A two-helix binding face against the thioesterase THEM4

The target was the acyl-coenzyme A thioesterase THEM4 from Bacteroidia: MRKITNPFSHAADNGAYNCFGCSPANEHGLHLEFWEDGDELVAKWQPQNEYEGWIGVLHGGIQATLMDEAAAWLVFVKMKTSGVTSFLNVSYSKPVHISKGEITIRARLMAIEKHIASIECILQDGDGRACAKAEAGYFCFPEKIARAKYNYPGADAFTPE

The starting design was a 63-residue minibinder: FVDTDGLTDEPAEDIADMAKTYAEHQPRLSDHVRDTLIDIADDFGYVLEFEGDGFRLRRKPPQ

Predicted starting complex, target first:
């Protein structure tokens, strides 16, 4: 797997980047980190009891946030632009026990039709069991618009050499 | 229908292409996407209006 750089980190140092999912400056945030693994965008996250729903079980809304963020980063890195989420459909099949340790989210691009990306995310608990799945519909902008209006830094900023 | 008032500059063509994609996939796409495209058009100096299965794109009038 190749680790993906967070190019927004300079804005975080200045207080201009406070994303709940991935900003290192958000004290209450999830602080997600990302990798590429072939066709997949991989996120890894150490769960904490502060994010439980039922005692010892990760809140379903946090699981949705993790998968939504992974889908957004797949667009940044593999679609090489930014976009807007049209929908996120989440299905929960097993409880995610926080005591099992680090969670893995794997996002894959399932289809592209012009500007529309269909993305599947699988969330695995600390034992590697698939516990939740999301289907995201993403509307992707032309890169020039993403740069001009949404501060997209360019695909190379995520994977510098 | 697609009505772009003959606009051919690059921002207008990109906005029209996105609007065409959105209109062709209704109602599968959310109103959030529609409103985002309208906001993009506004920032680049255009007015984008969706009507039925089509859209109109016009340059903003001078202030």
């Amino acid at each position: 797997m190749r680790k993906i750089t967070n190019p927004f980190s300079h804005a975080a140092d200045n207080g201009a980047y406070n994303c709940f999912g991935c900003s290192p400056a958000n004290e209450h945030g999830l602080h997600l980190e990302f990798w590429e693994d072939g066709d997949e965008l991989v996120a890894k996250w150490q769960p904490q009891n502060e994010y439980e729903g039922w005692i010892g079980v990760l809140h379903g809304g946090i699981q949705a946030t993790l998968m939504d963020e992974a889908a957004a980063w797949l667009v940044f890195v593999k679609m090489k632009t930014s976009g807007v989420t049209s929908f996120l459909n989440v299905s929960y099949s097993k409880p995610v026990h926080i005591s099992k340790g680090e969670i893995t989210i794997r996002a894959r691009l399932m289809a592209i039709e012009k500007h529309i990306a269909s993305i599947e995310c699988i969330l695995q608990d600390g034992d590697g069991r698939a516990c939740a799945k999301a289907e995201a519909g993403y509307f992707c902008f032309p890169e020039k618009i993403a740069r001009a209006k949404y501060n997209y830094p360019g695909a190379d900023a995520f994977t510098p050499e | 229908f697609v009505d772009t008032d003959g606009l051919t500059d690059e921002p207008a063509e990109d906005i029209a292409d996105m609007a065409k994609t959105y209109a062709e996939h209704q109602p599968r796409l959310s109103d959030h996407v529609r409103d985002t495209l309208i906001d993009i058009a506004d920032d680049f100096g255009y007015v984008l209006e969706f009507e039925g299965d089509g859209f109109r794109l016009r340059r903003k009038p001078p202030q």

The target site ran from a strand surface bearing Val84, Ser86, Ile116 and Phe139, past Phe141, to a helical stretch bearing Ile145, Ala148, Lys149 and Tyr150. Glu113, Lys114 and His115 formed a polar edge. The binder covered this site with two helices and their connecting loop. Below, residues numbered 84 or higher are the target's, and the rest are the binder's.

All structures and binding changes were computed by a model that predicted and rated each interface; none was measured. Each mutant was made from the working design, the best so far, and compared with it.

The first mutant combined Thr21→Ile and Phe44→Asp. Thr21, in the first helix, had rested against Lys114, His115, Ile116 and Phe139, and Phe44, in the second, against Ile145. Computed binding went down sharply. The model could not place the binder reliably, so no new contacts could be read. A charge beside nonpolar Ile145 was a plausible cause, but either swap could have been responsible.

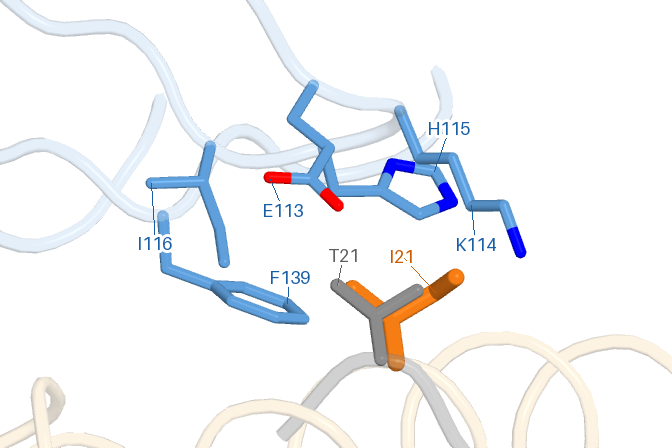
Thr21→Ile near Lys114, His115, Ile116 and Phe139, with the old side chain gray, the new one orange and target residues blue. Only one of the repeated predictions is pictured each time, with dashes for its possible hydrogen bonds; a bond that most other predictions lack is treated as absent in the text.

His25→Phe and Asp43→Trp came next. His25, in the first helix, had hydrogen-bonded to Glu113 and touched Ile116, while Asp43, in the second, had formed a salt bridge with Lys149. This mutant was a better predicted binder and became the working design. Phe25 lay against Glu113 and Ile116, and Trp43 covered Ala148 as well as Lys149. Broader nonpolar contact apparently outweighed the lost polar bonds, though each ring's share was unknown.

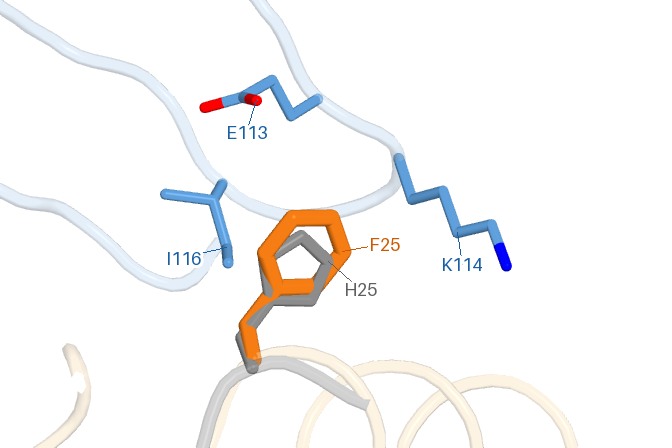
His25→Phe beside the target's Glu113, Lys114 and Ile116.

Thr36→Glu altered a second-helix residue that touched Val84 and Phe141. Computed binding was essentially unchanged, and the swap was not kept. Glu36 retained those contacts, adding a salt bridge to Lys149 and a hydrogen bond to Tyr150. The cost of stripping water from a carboxylate may have cancelled the gain.

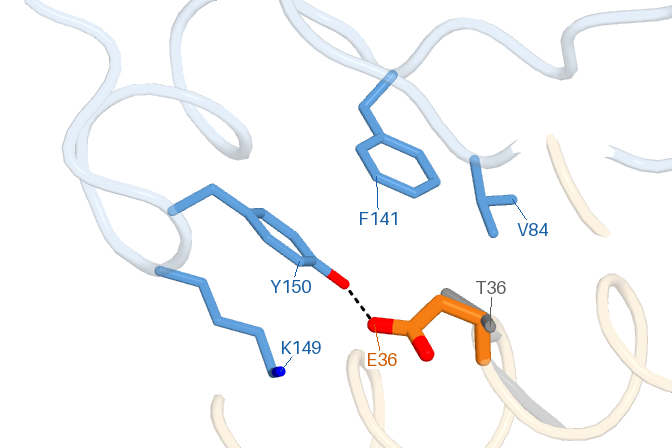
Thr36→Glu among Val84, Phe141, Lys149 and Tyr150.

In the first helix, Asp17→Gln was paired with Phe25→Glu. Asp17 had hydrogen-bonded to His115, and Phe25 had leaned on Glu113 and Ile116. The result was a poorer predicted binder. Gln17 only grazed His115, which now bonded to Thr21. Glu25 still reached Ile116, but its negative charge sat near Glu113 and was probably repelled.

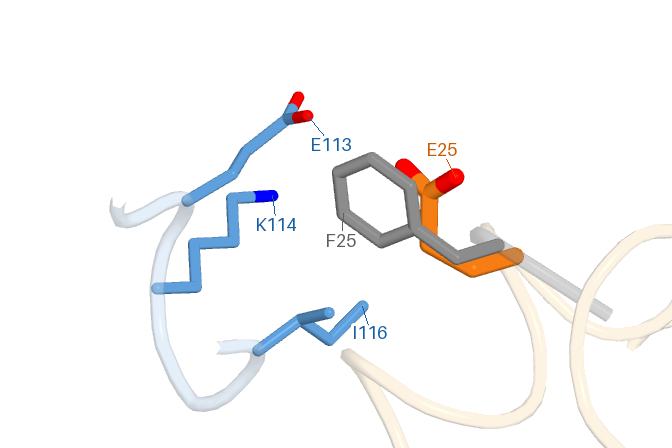
Phe25→Glu beside Glu113, Lys114 and Ile116.

Asp17→Leu and Phe25→Asn replaced the same His115 partner and the same ring. Computed binding again went down. Leu17 scarcely reached His115, which bonded to Thr21 instead, and Asn25 touched only Ile116. Since asparagine is neutral, repulsion could not explain both mutants. Loss of the ring, the Asp17 bond or both was the likelier common cause.

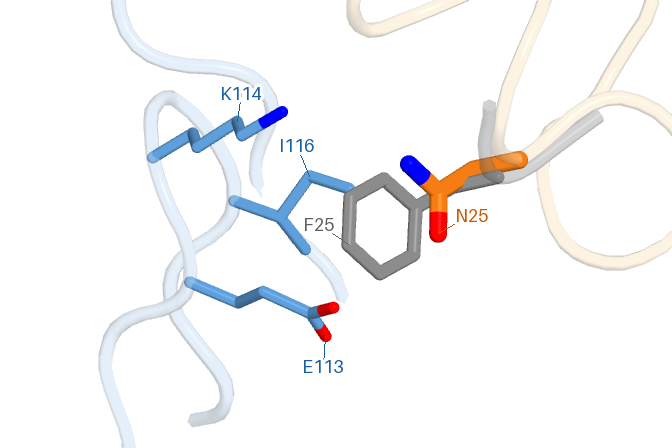
Phe25→Asn with Glu113, Lys114 and Ile116.

His32→Arg changed a residue early in the second helix that lay against Val84. Computed binding went up, and Arg32 joined the working design. It kept the Val84 contact and hydrogen-bonded to the backbone of Thr85, while nearby Ser30 gained a bond to Ser86. The long hydrogen-bond donor seemed to fasten this part of the binder to the target strand.

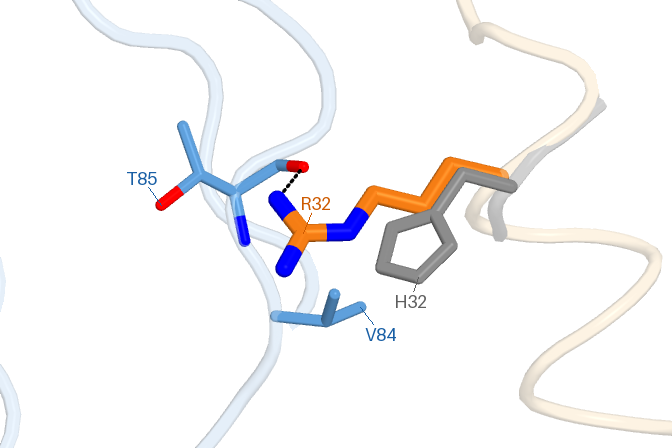
His32→Arg next to Val84 and Thr85.

Thr21→Asp replaced the threonine nestled among Lys114, His115, Ile116 and Phe139. It gave a poorer predicted binder. Asp21 hydrogen-bonded to the backbone and side chain of His115, but it left Ile116, and Asp17 lost its own bond to His115. The new bonds probably failed to repay those losses and the placing of a charge beside Phe139.

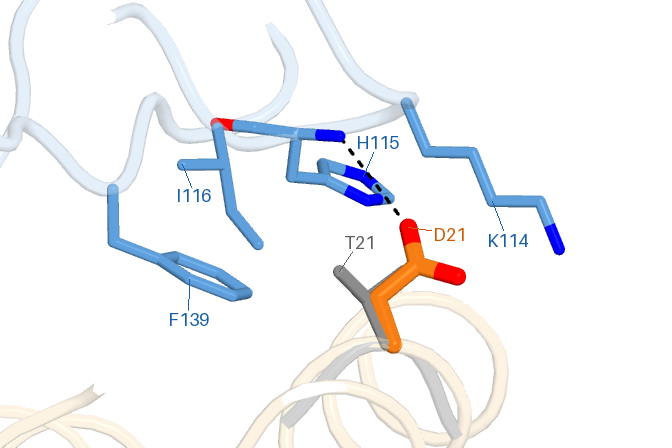
Thr21→Asp among Lys114, His115, Ile116 and Phe139.

Glu24→Tyr exchanged the first helix's salt-bridge partner for Lys114. Computed binding fell. Tyr24 found no lasting hold on the target, which suggested that the charge pair had been useful and that a ring offered nothing here in return.

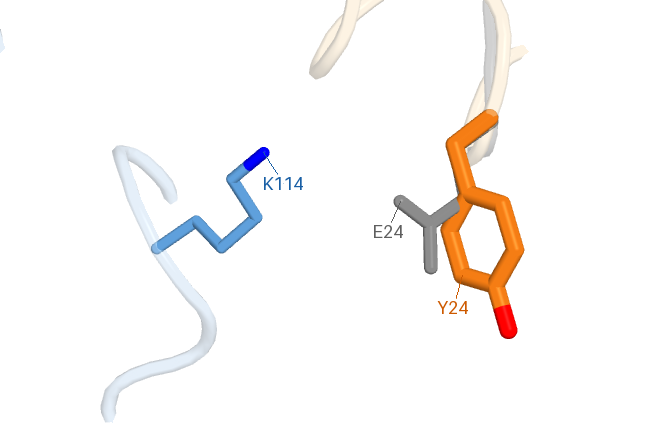
Glu24→Tyr with the target's Lys114.

Glu13→Leu and Pro27→Asp in the first helix came with Asp35→Asn in the second. None of the old residues had touched the target consistently. The mutant was a better predicted binder, and all three swaps were carried forward. The new residues made no lasting contact either, so the interface did not explain the gain. An effect on helix stability or overall charge was possible.

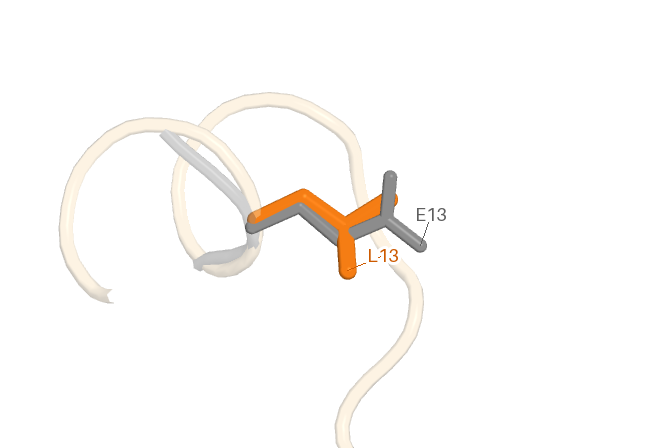
Glu13→Leu, with no target residue close enough to draw.

Ser30→Leu was combined with Val33→Ile. Ser30, in the loop, had hydrogen-bonded with Ser86 through both backbone and side chain, and Val33, in the second helix, had sat against Ser86 and Phe139. Computed binding dropped steeply. Ile33 kept the valine's partners, but Leu30 only brushed Ser86, and Thr36 came away from Val84. Loss of the serine's bonds was the likeliest reason, although added bulk at position 33 may have contributed.

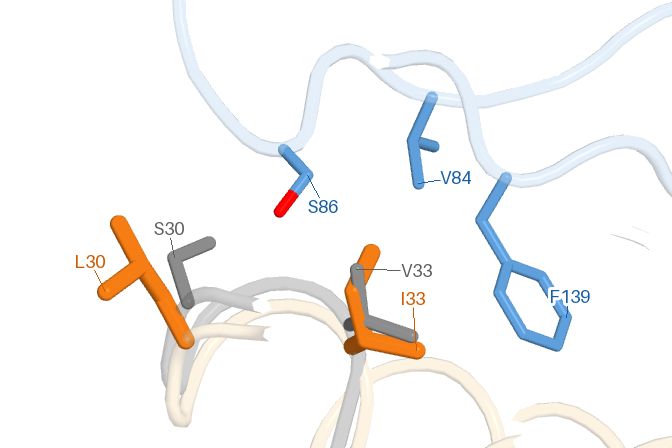
Val33→Ile and Ser30→Leu near Val84, Ser86 and Phe139.

Phe25→His and Trp43→Ala changed the ring on Glu113 and Ile116 and the ring on Ala148 and Lys149. This was a poorer predicted binder. His25 regained its hydrogen bond to Glu113, but Ala43 fell short of Ala148, and the Glu24 salt bridge to Lys114 disappeared. The restored bond apparently could not make up for these losses.

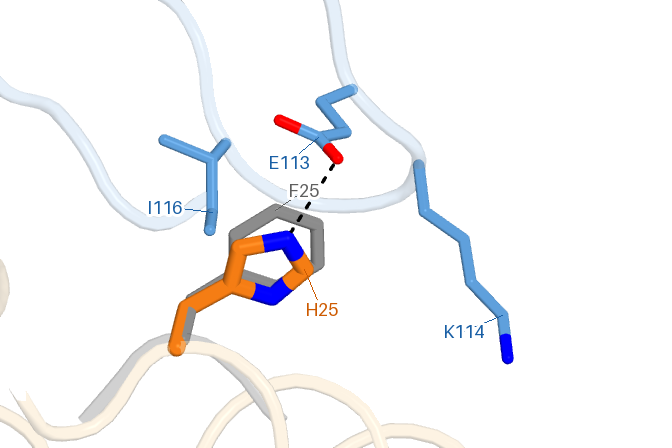
Phe25→His beside Glu113, Lys114 and Ile116.

Another mutant joined Phe25→His and Trp43→Asp, at those same ring positions, with Arg32→Phe, at the residue bonded to Thr85. Computed binding went down. His25 and Asp43 recovered their original polar bonds, while Phe32 touched Val84 but could not bond to Thr85. The loss was consistent with undoing the earlier gains, without singling out any swap.

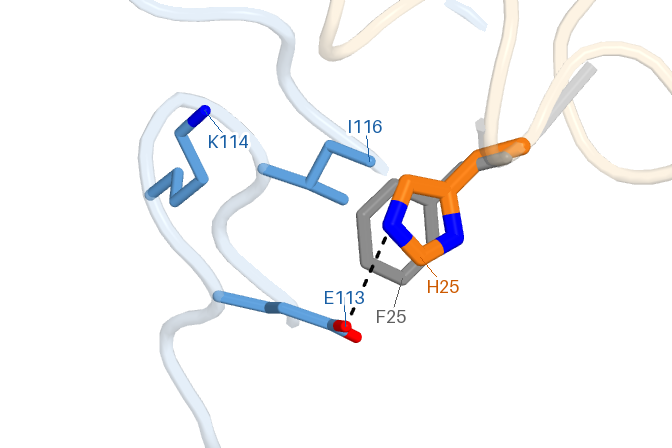
Phe25→His in the triple mutant, with Glu113, Lys114 and Ile116.

Thr36→Glu was then tried on the updated working design, where the threonine still touched Val84 and Phe141. Computed binding again held about level, and Thr36 stayed. Glu36 bonded to Lys149 and Tyr150 as before, but this time Arg32 lost its bond to Thr85. In neither setting did the extra polar contacts seem to bring a net benefit.

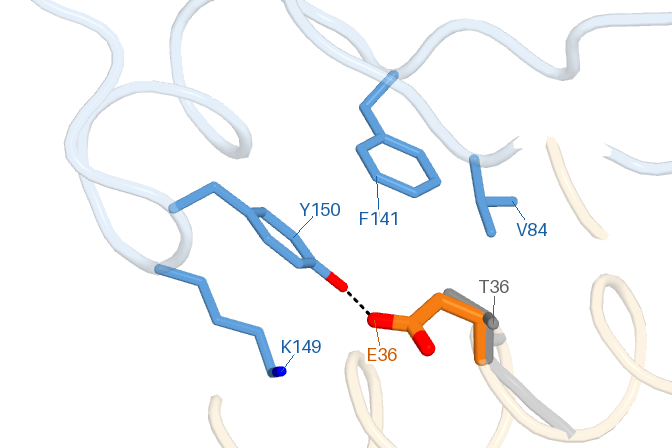
Thr36→Glu with Val84, Phe141, Lys149 and Tyr150.

Leu29→Lys changed a loop residue that lay on Ile116 and Phe139. A poorer predicted binder resulted. Lys29 did not settle on the target, Ser30 lost its backbone-mediated bonds with Ser86, and a salt bridge between Arg28 and Glu113 broke. The leucine had probably anchored the loop on nonpolar surface and so positioned its neighbours.

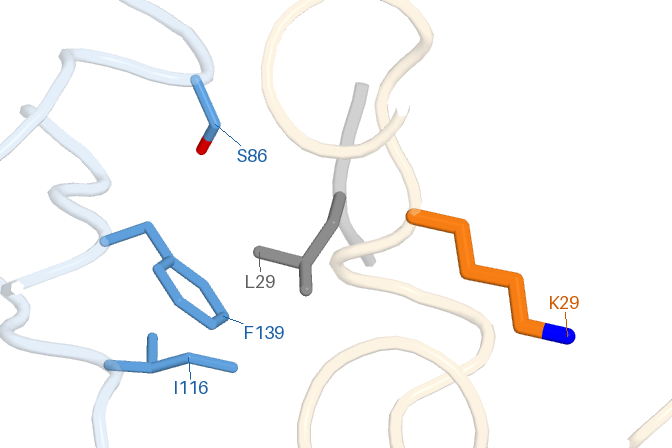
Leu29→Lys near Ser86, Ile116 and Phe139.

Tyr22→Phe removed the hydroxyl from a first-helix ring that only skimmed Phe139. It made no appreciable difference to computed binding and was not retained. Phe22 was just as peripheral, so the hydroxyl appeared to matter little.

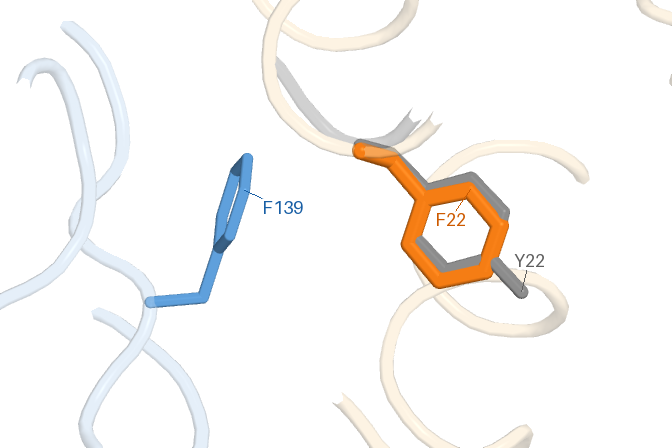
Tyr22→Phe with the target's Phe139.

Thr21→His and Val33→His changed residues that met Phe139 from different helices, with Val33 also touching Ser86. The mutant was a far poorer predicted binder. His21 lost Phe139, and His33 traded Ser86 for Ile116. Thr36 now reached Phe139, but Met18 parted from Phe141, Phe25 from Ile116 and Leu29 from Phe139. The larger, polar rings probably disturbed the fit across the centre of the interface.

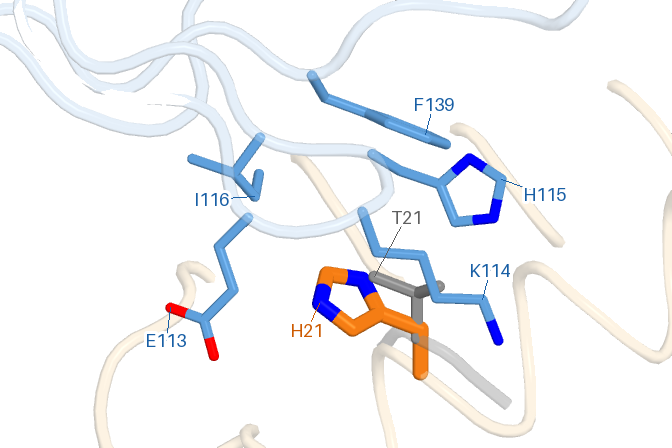
Thr21→His among Glu113, Lys114, His115, Ile116 and Phe139.

Arg28→Lys accompanied Ile40→Tyr. Arg28, ending the first helix, had paired with Glu113, and Ile40, in the second, had fitted among Phe141, Ile145, Lys149 and Tyr150. Computed binding went down greatly, and the model found no dependable arrangement of the complex. Since lysine preserved the charge, an oversized tyrosine was the more natural suspect, but the swaps were not tested separately.

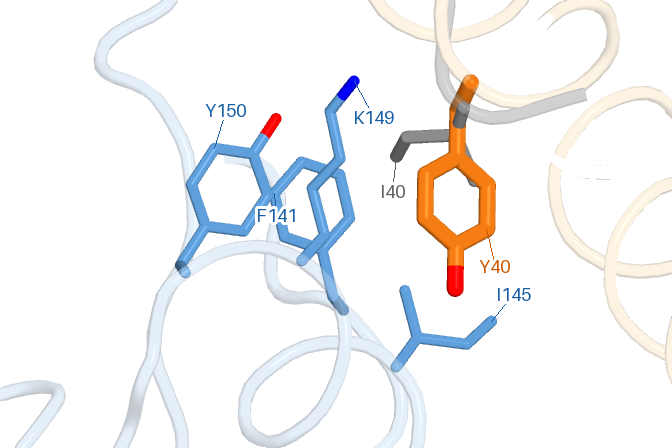
Ile40→Tyr near Phe141, Ile145, Lys149 and Tyr150.

The best design overall carried Glu13→Leu, His25→Phe, Pro27→Asp, His32→Arg, Asp35→Asn and Asp43→Trp. It was a far better predicted binder than the start, with a confidently modelled interface.

Its sequence was: FVDTDGLTDEPALDIADMAKTYAEFQDRLSDRVRNTLIDIADWFGYVLEFEGDGFRLRRKPPQ

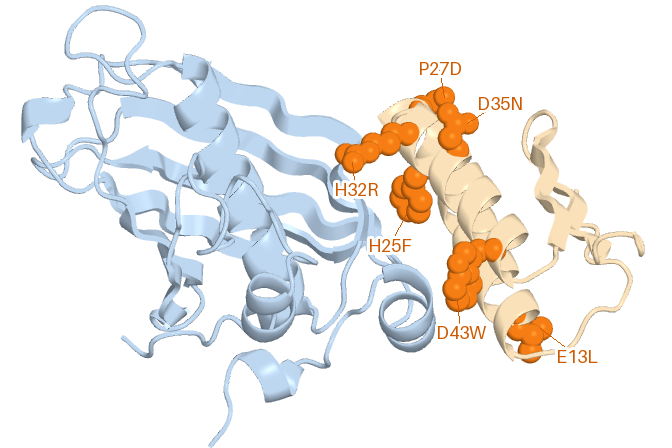
The final complex, with the target pale blue, the binder pale orange and the changed side chains as orange spheres.

The predictions favored a closely fitted, largely nonpolar centre over the target's Ile116, Phe139, Phe141 and Ile145. In the binder this meant compact side chains at Thr21 and Val33 and aliphatic ones at Leu29 and Ile40, supported by Phe44 and by Met18 and Leu37, the last two never varied. On the flanks, they favored the aromatic pair Phe25 and Trp43 over the original polar pair. Around the rim, they favored serine at position 30 and arginine at 32 to bond with the strand at Thr85 and Ser86, an acid at 24 facing Lys114, and possibly aspartate at 17 facing His115.

The predictions disfavored aspartate at position 21, lysine at 29 and tyrosine at 24. With less certainty, because these swaps came in pairs, they also disfavored extra bulk at 21, 30, 33 or 40 and acids at 25 or 44. Additional polar bonds from position 36 brought no computed benefit, so a new bond was best judged together with the packing and bonds around it.